Side-chain replacements in a minibinder against bacterial enoyl-CoA hydratase

This site on a bacterial enoyl-CoA hydratase asks a binder to deal with oily and charged surface at once. Tryptophan, methionine and leucine project from a helical stretch that also carries an arginine, while nearby loops set a phenylalanine and a proline among lysines. Covering nonpolar groups is generally favorable, but taking water away from a charge is costly unless the binder supplies a partner. All structures and binding effects described here are inferred by computation, and none has been measured.

Target sequence: MTNGYVAFLLPRSWQEKMTARLDGGRFCHCELMFEQNDDGTWKTVSSLPKTGVRLRHVTLEGSHWVKVPVVVDADLCKAWYALHTGQNYDWLGLVTTKLPFINGHKGKWFCSELVAALLGLSNAGSYGIEDLYRYVKQ

Starting binder, 65 residues: RFSRSFRFLIFQIFDYIDELQADSDITRRDYNEPLERVRRALRPSLSPDEAAFLDDLIDEGIRSQ

In silico complex, binder last:
């Protein structure tokens, strides 16, 4: 278990504002920053509607990002992403034991559902972005 | 919050808007008419809250051209 963040994006564009309204909250997107690299960037994972699940190495700086501290299993996040990208490691047992919702969720993720699942939350598919914010902030 | 199926539908409409906007030769009419067709096709099957959301989305999509 390591220290990380869930980063919540405040909407700026008209599409982002409509996305926040669709969610019923103040945010249009979220990302899980699960492991800091030596250069200060973060391994960060989310799911986007058009491109799907992605991992990137970023800092997510700026006033439109609200970062909330979380405890995260960085090794589990790395194992899950390796499995998702088709790298043939024997991770299935670890991932399915730690993230049982993962096997029931076939192919499409809202960002908040993926982040909730990787945090090990029960019923991850029920989390909207505002629901996740309220959970991690408490 | 709107149902999961409605949320996926809305993101499909965002993708369609992006495709229309990427066409550098599209006229304003050729941009607006497809969005009006989407409104007409979907609106009768939507709840009042979903229909109001769709109306706001299509109106903003047209205005943003």
């Amino acid at each position: 278990m390591t220290n990380g963040y869930v980063a919540f994006l405040l909407p700026r564009s008209w599409q982002e504002k409509m996305t926040a309204r669709l969610d019923g909250g103040r945010f249009c997107h979220c990302e899980l920053m699960f492991e800091q690299n030596d250069d200060g960037t973060w391994k960060t994972v989310s799911s986007l509607p058009k491109t799907g699940v992605r991992l990137r190495h970023v800092t997510l700086e700026g006033s439109h990002w609200v970062k909330v501290p979380v405890v995260v299993d960085a090794d589990l996040c790395k194992a899950w992403y390796a499995l998702h990208t088709g790298q043939n490691y024997d991770w299935l047992g670890l991932v399915t034991t730690k993230l049982p919702f993962i096997n029931g969720h076939k192919g499409k993720w809202f960002c908040s559902e993926l982040v909730a699942a990787l945090l090990g939350l029960s019923n991850a598919g029920s989390y909207g972005i505002e629901d996740l914010y309220r959970y991690v902030k408490q | 919050r709107f149902s999961r199926s409605f949320r996926f539908l809305i993101f499909q409409i965002f993708d369609y808007i992006d495709e229309l906007q990427a066409d550098s030769d599209i006229t304003r009419r050729d941009y607006n008419e497809p969005l009006e067709r989407v409104r007409r096709a979907l609106r009768p099957s939507l709840s009042p809250d979903e229909a109001a959301f769709l109306d706001d989305l299509i109106d903003e999509g047209i205005r943003s051209q």

The binder meets the target mainly through helices 1 and 3. Each variant is made from the running best, initially the starting design, and compared with it. Target residues are marked as such, and all others belong to the binder.

The first variant, I10L in helix 1, has a strongly negative predicted effect. Leucine rests against target L22 just as isoleucine does, and elsewhere R1 loses its contact with target G128. The branching of isoleucine may fit this spot better, but the contacts do not explain so large a penalty.

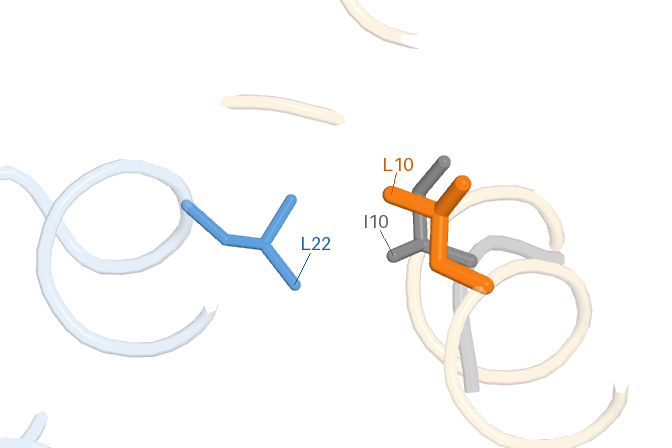
I10L beside target L22, with the old side chain in gray, the new one in orange and the target in blue. The close-ups each come from a single predicted structure, whose polar contacts are dashed; a bond that most other predictions lack is treated as absent in the text.

For D56N in helix 3, the predicted effect is also strongly negative. Aspartate lies against target R21 and forms a salt bridge with it, whereas asparagine contacts target M18 instead. R1 again leaves target G128. Since the two side chains are nearly the same size, the missing charge is the likely cause.

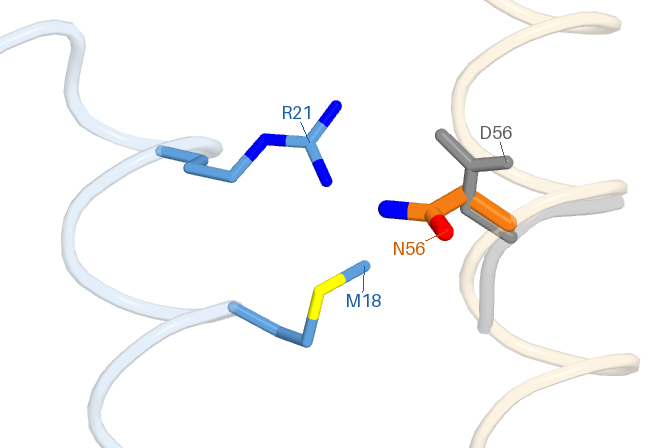
D56N with target M18 and R21.

R7K in helix 1 gives a positive predicted effect and becomes the running best. Lysine keeps both the charge of arginine and its contacts with target L22 and F110, while R1 comes away from target D23, S126 and G128. A slimmer side chain may sit more easily between the nonpolar neighbors, although the contacts offer no clear reason for the gain.

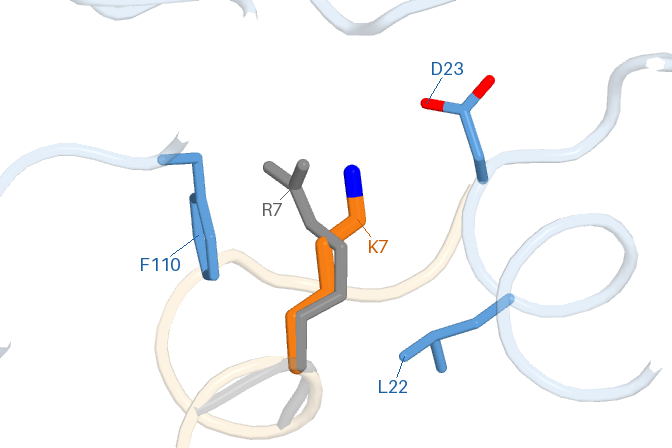
R7K with target L22, D23 and F110, the earlier binder superimposed on the variant's pose.

With F6Q in helix 1, the predicted effect is strongly negative. The phenylalanine ring covers target L22 in the running best, but the variant cannot be placed reliably on the target, so its contacts are unknown. A polar amide is presumably a poor substitute for a ring against leucine.

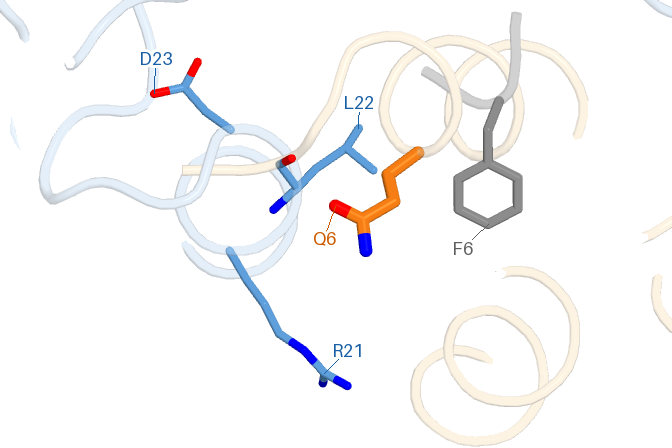
F6Q with target R21, L22 and D23, the variant superimposed on the earlier design's pose.

D15E+I17L, both in helix 1, has a negative predicted effect. D15 lies against target K50, whereas the longer glutamate only grazes target P49 and K50. A salt bridge that D18 makes to target K50 in the running best also disappears. Leucine at position 17 keeps the contact with target W14. The disturbance around the lysine is a plausible cause, but the two replacements cannot be separated here.

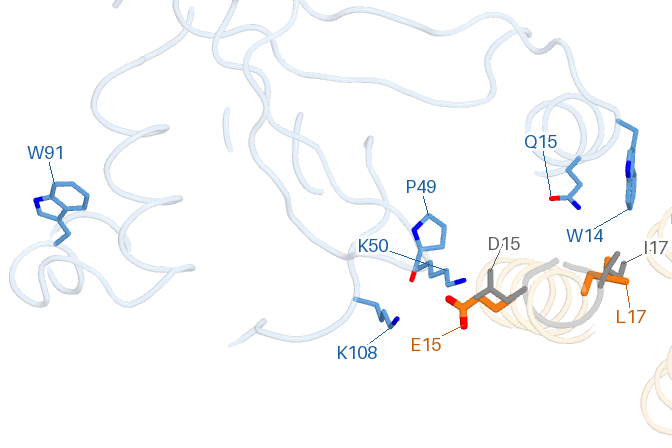
D15E+I17L with target W14, Q15, P49, K50, W91 and K108.

The predicted effect of D15V alone is negative. Valine touches target P49 as well as K50, R4 gains a hydrogen bond to target H105, and F11 gains contact with target L22. These additions apparently fail to make up for removing a negative charge beside the target lysine.

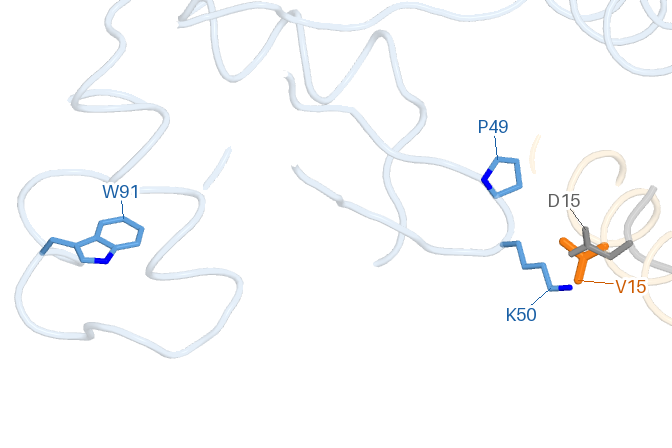
D15V with target P49, K50 and W91.

D18W, further along helix 1, produces a large negative predicted effect. Aspartate hydrogen-bonds to target Q15 and pairs with the charge of target K50. Tryptophan still leans on that lysine but makes neither polar interaction. Their loss, perhaps together with the added bulk, seems to outweigh a new contact between L57 and target W14.

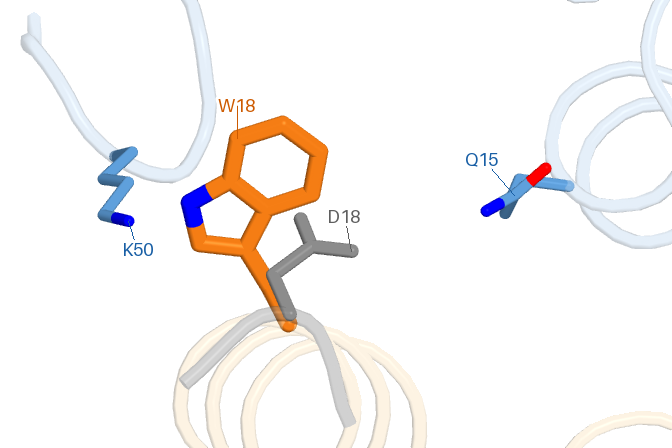
D18W with target Q15 and K50.

F14V+S64P changes helices 1 and 3 together, and its predicted effect is strongly negative. In the running best, F14 spans target W14, Q15 and M18, and S64 touches target W14. No dependable binding geometry emerges for the variant. Valine has much less reach than phenylalanine, and proline can distort a helix, so either or both could be responsible.

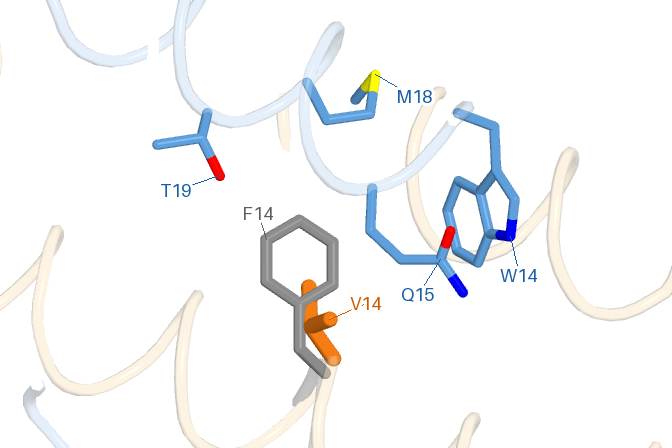
F14V with target W14, Q15, M18 and T19.

S5Y in helix 1 is about neutral in its predicted effect, and the running best keeps serine. Neither side chain makes a lasting contact with the target, which probably explains why the added ring makes so little difference.

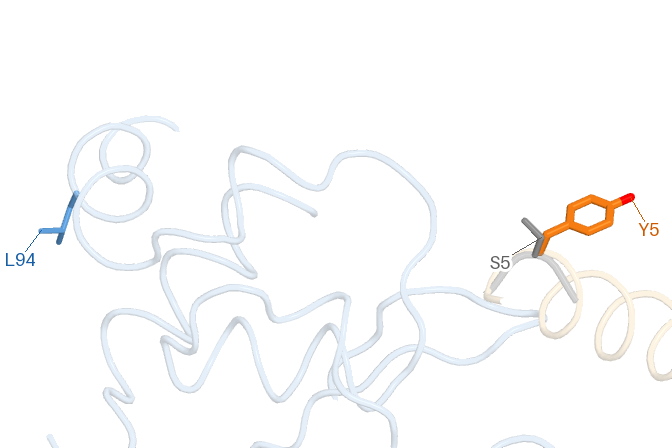
S5Y with target L94.

For L9V+D15E in helix 1, the predicted effect is negative. Position 9 has no consistent target contact with either side chain, and glutamate at position 15 again only brushes target K50. Both variants containing D15E fare worse, which suggests that length matters here as well as charge, though neither tests that replacement alone. Valine's lower helix propensity could also contribute.

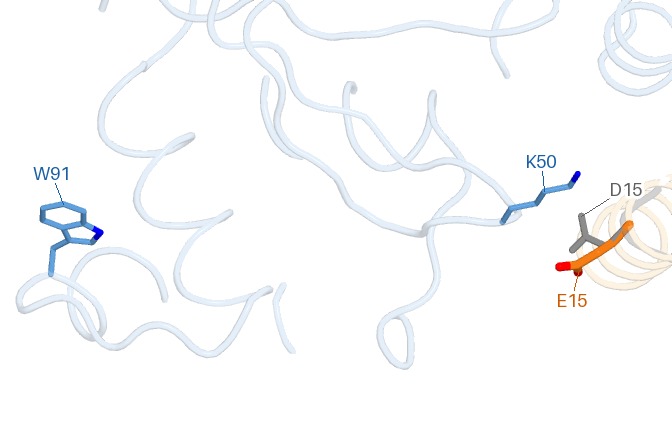
D15E with target K50 and W91.

D15M likewise has a negative predicted effect. Methionine, like valine, reaches target P49 and K50 but offers the lysine no opposite charge. A preference for a short acidic side chain would account for all the replacements tried at this position.

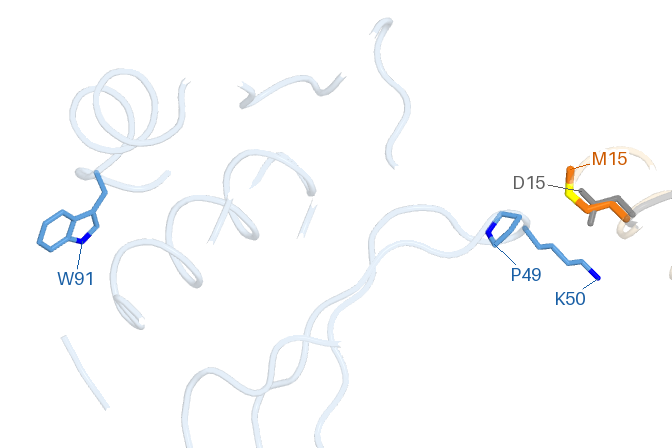
D15M with target P49, K50 and W91.

E60Q in helix 3 leaves predicted binding essentially unchanged and is not carried forward. Glutamine lies against target W14 as glutamate does, so this contact appears not to need a charge. The salt bridge from D18 to target K50 is lost too, a reason for caution in blaming other penalties on that bridge alone.

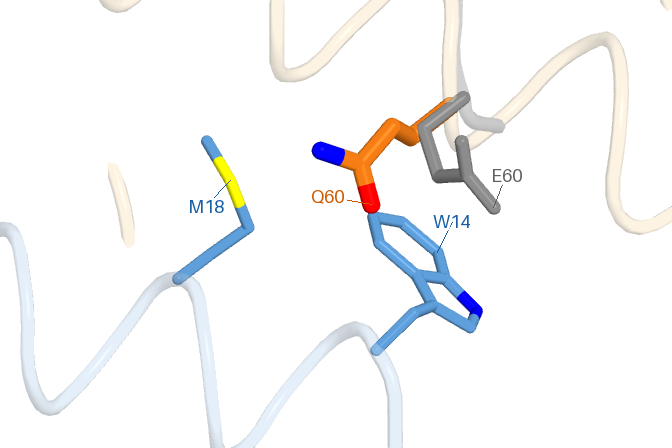
E60Q with target W14 and M18.

P34R+L57V, in helices 2 and 3, has a positive predicted effect, and both replacements join R7K in the running best. Neither proline nor arginine at position 34 holds a contact with the target. Valine keeps leucine's contact with target M18, E60 now reaches that methionine too, and D18 loses its salt bridge to target K50. Removing proline may steady helix 2, and a smaller residue 57 may let helix 3 settle differently, but neither replacement can be credited on its own.

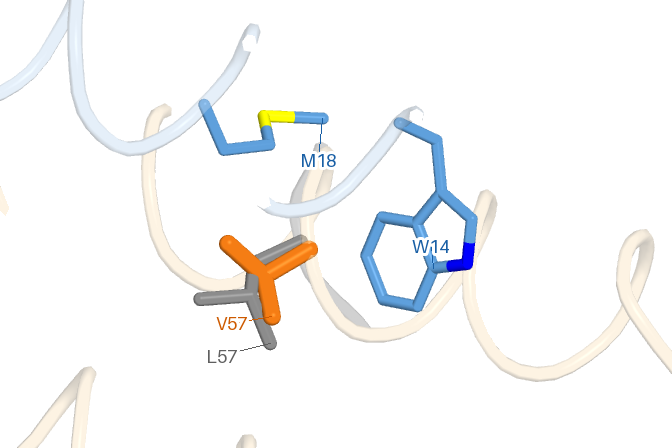
L57V with target W14 and M18.

The predicted effect of D56F in helix 3 is negative. The salt bridge to target R21 gives way to a contact between the new ring and target M18, and V57 loses its own contact with that methionine. As with asparagine, trading the arginine for the methionine appears to be a poor exchange.

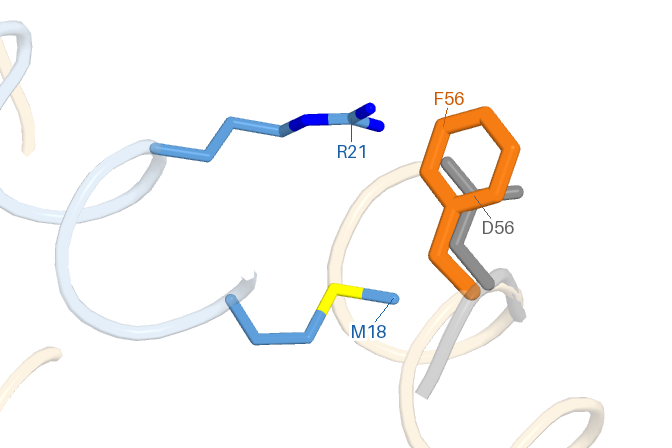
D56F with target M18 and R21.

F8R in helix 1 has a roughly neutral predicted effect, so phenylalanine stays. Arginine preserves the contacts with target K108 and F110 and adds a hydrogen bond to the backbone of target K108. Its long side chain may stand in for the ring, with the new bond offsetting the cost of partly burying a charge.

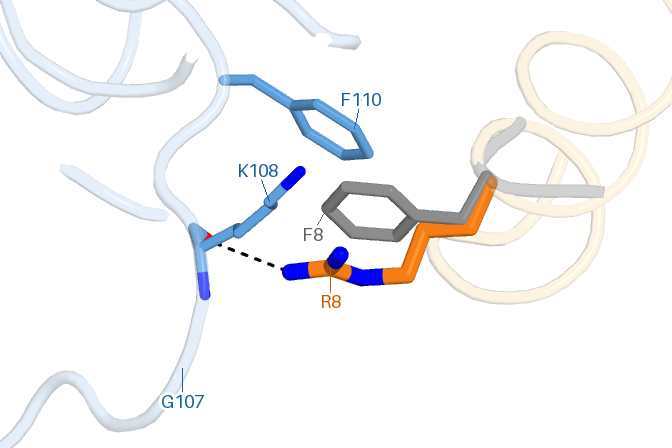
F8R with target G107, K108 and F110.

With F53D+E60V in helix 3, the predicted effect is strongly negative. F53 covers target M18, R21 and L22, whereas aspartate makes only a salt bridge to target R21. Valine at position 60 keeps target W14 but loses target M18. Elsewhere, V57 gains contact with target W14 and K7 leaves target L22. Uncovering the nonpolar patch probably costs more than the ion pair returns, although each replacement's share is unknown.

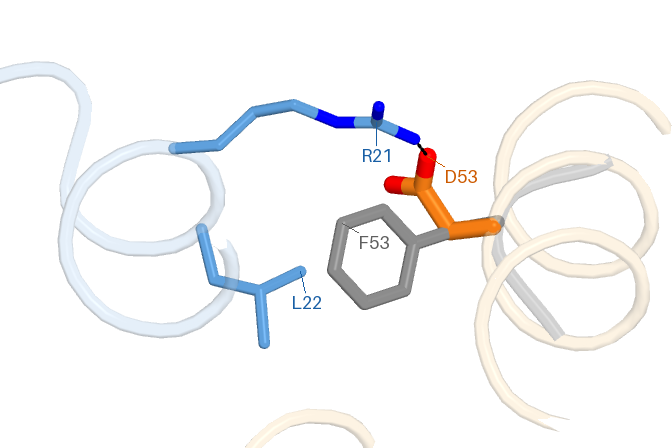
F53D with target R21 and L22, the earlier binder superimposed on the variant's pose.

R4Y+F11I in helix 1 carries a large negative predicted effect. R4 forms a salt bridge with target E113, hydrogen-bonds to the backbone of target K108 and rests on target F110. Tyrosine touches and hydrogen-bonds to target E113 only. Isoleucine at position 11 keeps target P49 but loses the ring's contacts with target T19 and F110. Both positions thus let go of target F110, and either replacement could account for the result.

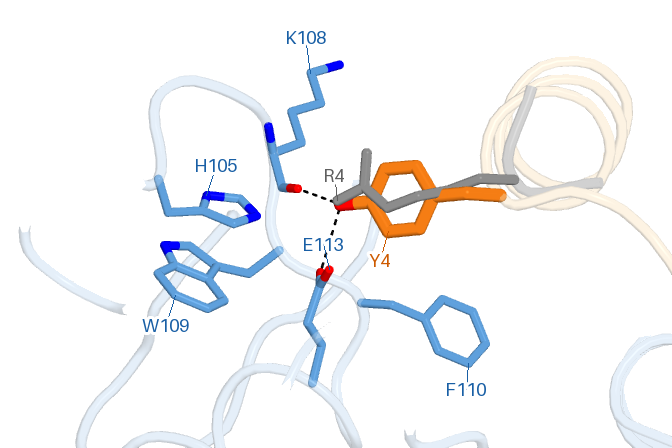
R4Y with target H105, K108, W109, F110 and E113.

The best design overall is R7K+P34R+L57V. Its predicted effect relative to the start is strongly positive, and its interface is modelled with confidence.

Final binder sequence: RFSRSFKFLIFQIFDYIDELQADSDITRRDYNERLERVRRALRPSLSPDEAAFLDDVIDEGIRSQ

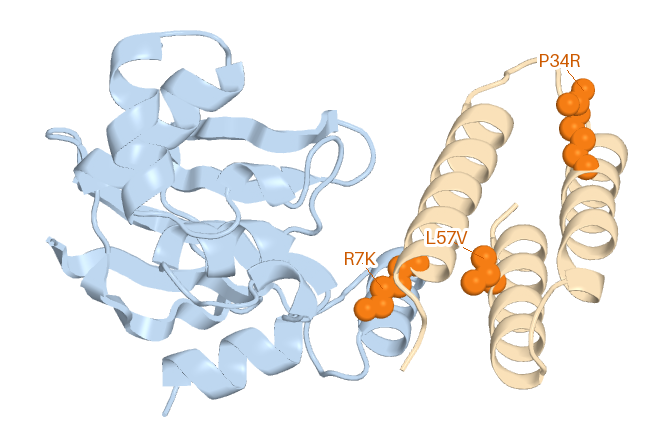
The final complex, with the target in pale blue, the binder in pale orange and the side chains that differ from the start as orange spheres.

The predictions favor a binder that covers this target's nonpolar surface with well-fitted hydrophobic side chains. F6, I10 and F53 gather around target L22, F14 spans target W14 and M18, and F11 reaches target P49 and F110. Single replacements support phenylalanine at position 6 and isoleucine at 10, while the case for rings at 11, 14 and 53 rests on paired ones. Lysine is preferred to arginine at position 7, and arginine at 34 with valine at 57 is favored as a pair.

Around that core, the predictions favor aspartate at position 56 for target R21, at 15 beside target K50 and at 18 for target Q15, and less certainly arginine at 4 for target E113. Positions 5, 8 and 60 tolerate the single replacements tried there without a predicted gain. The changes to avoid are making the core rings at 6, 11, 14 and 53 smaller or polar, and exchanging the interface aspartates for uncharged side chains, even when the exchange adds contacts.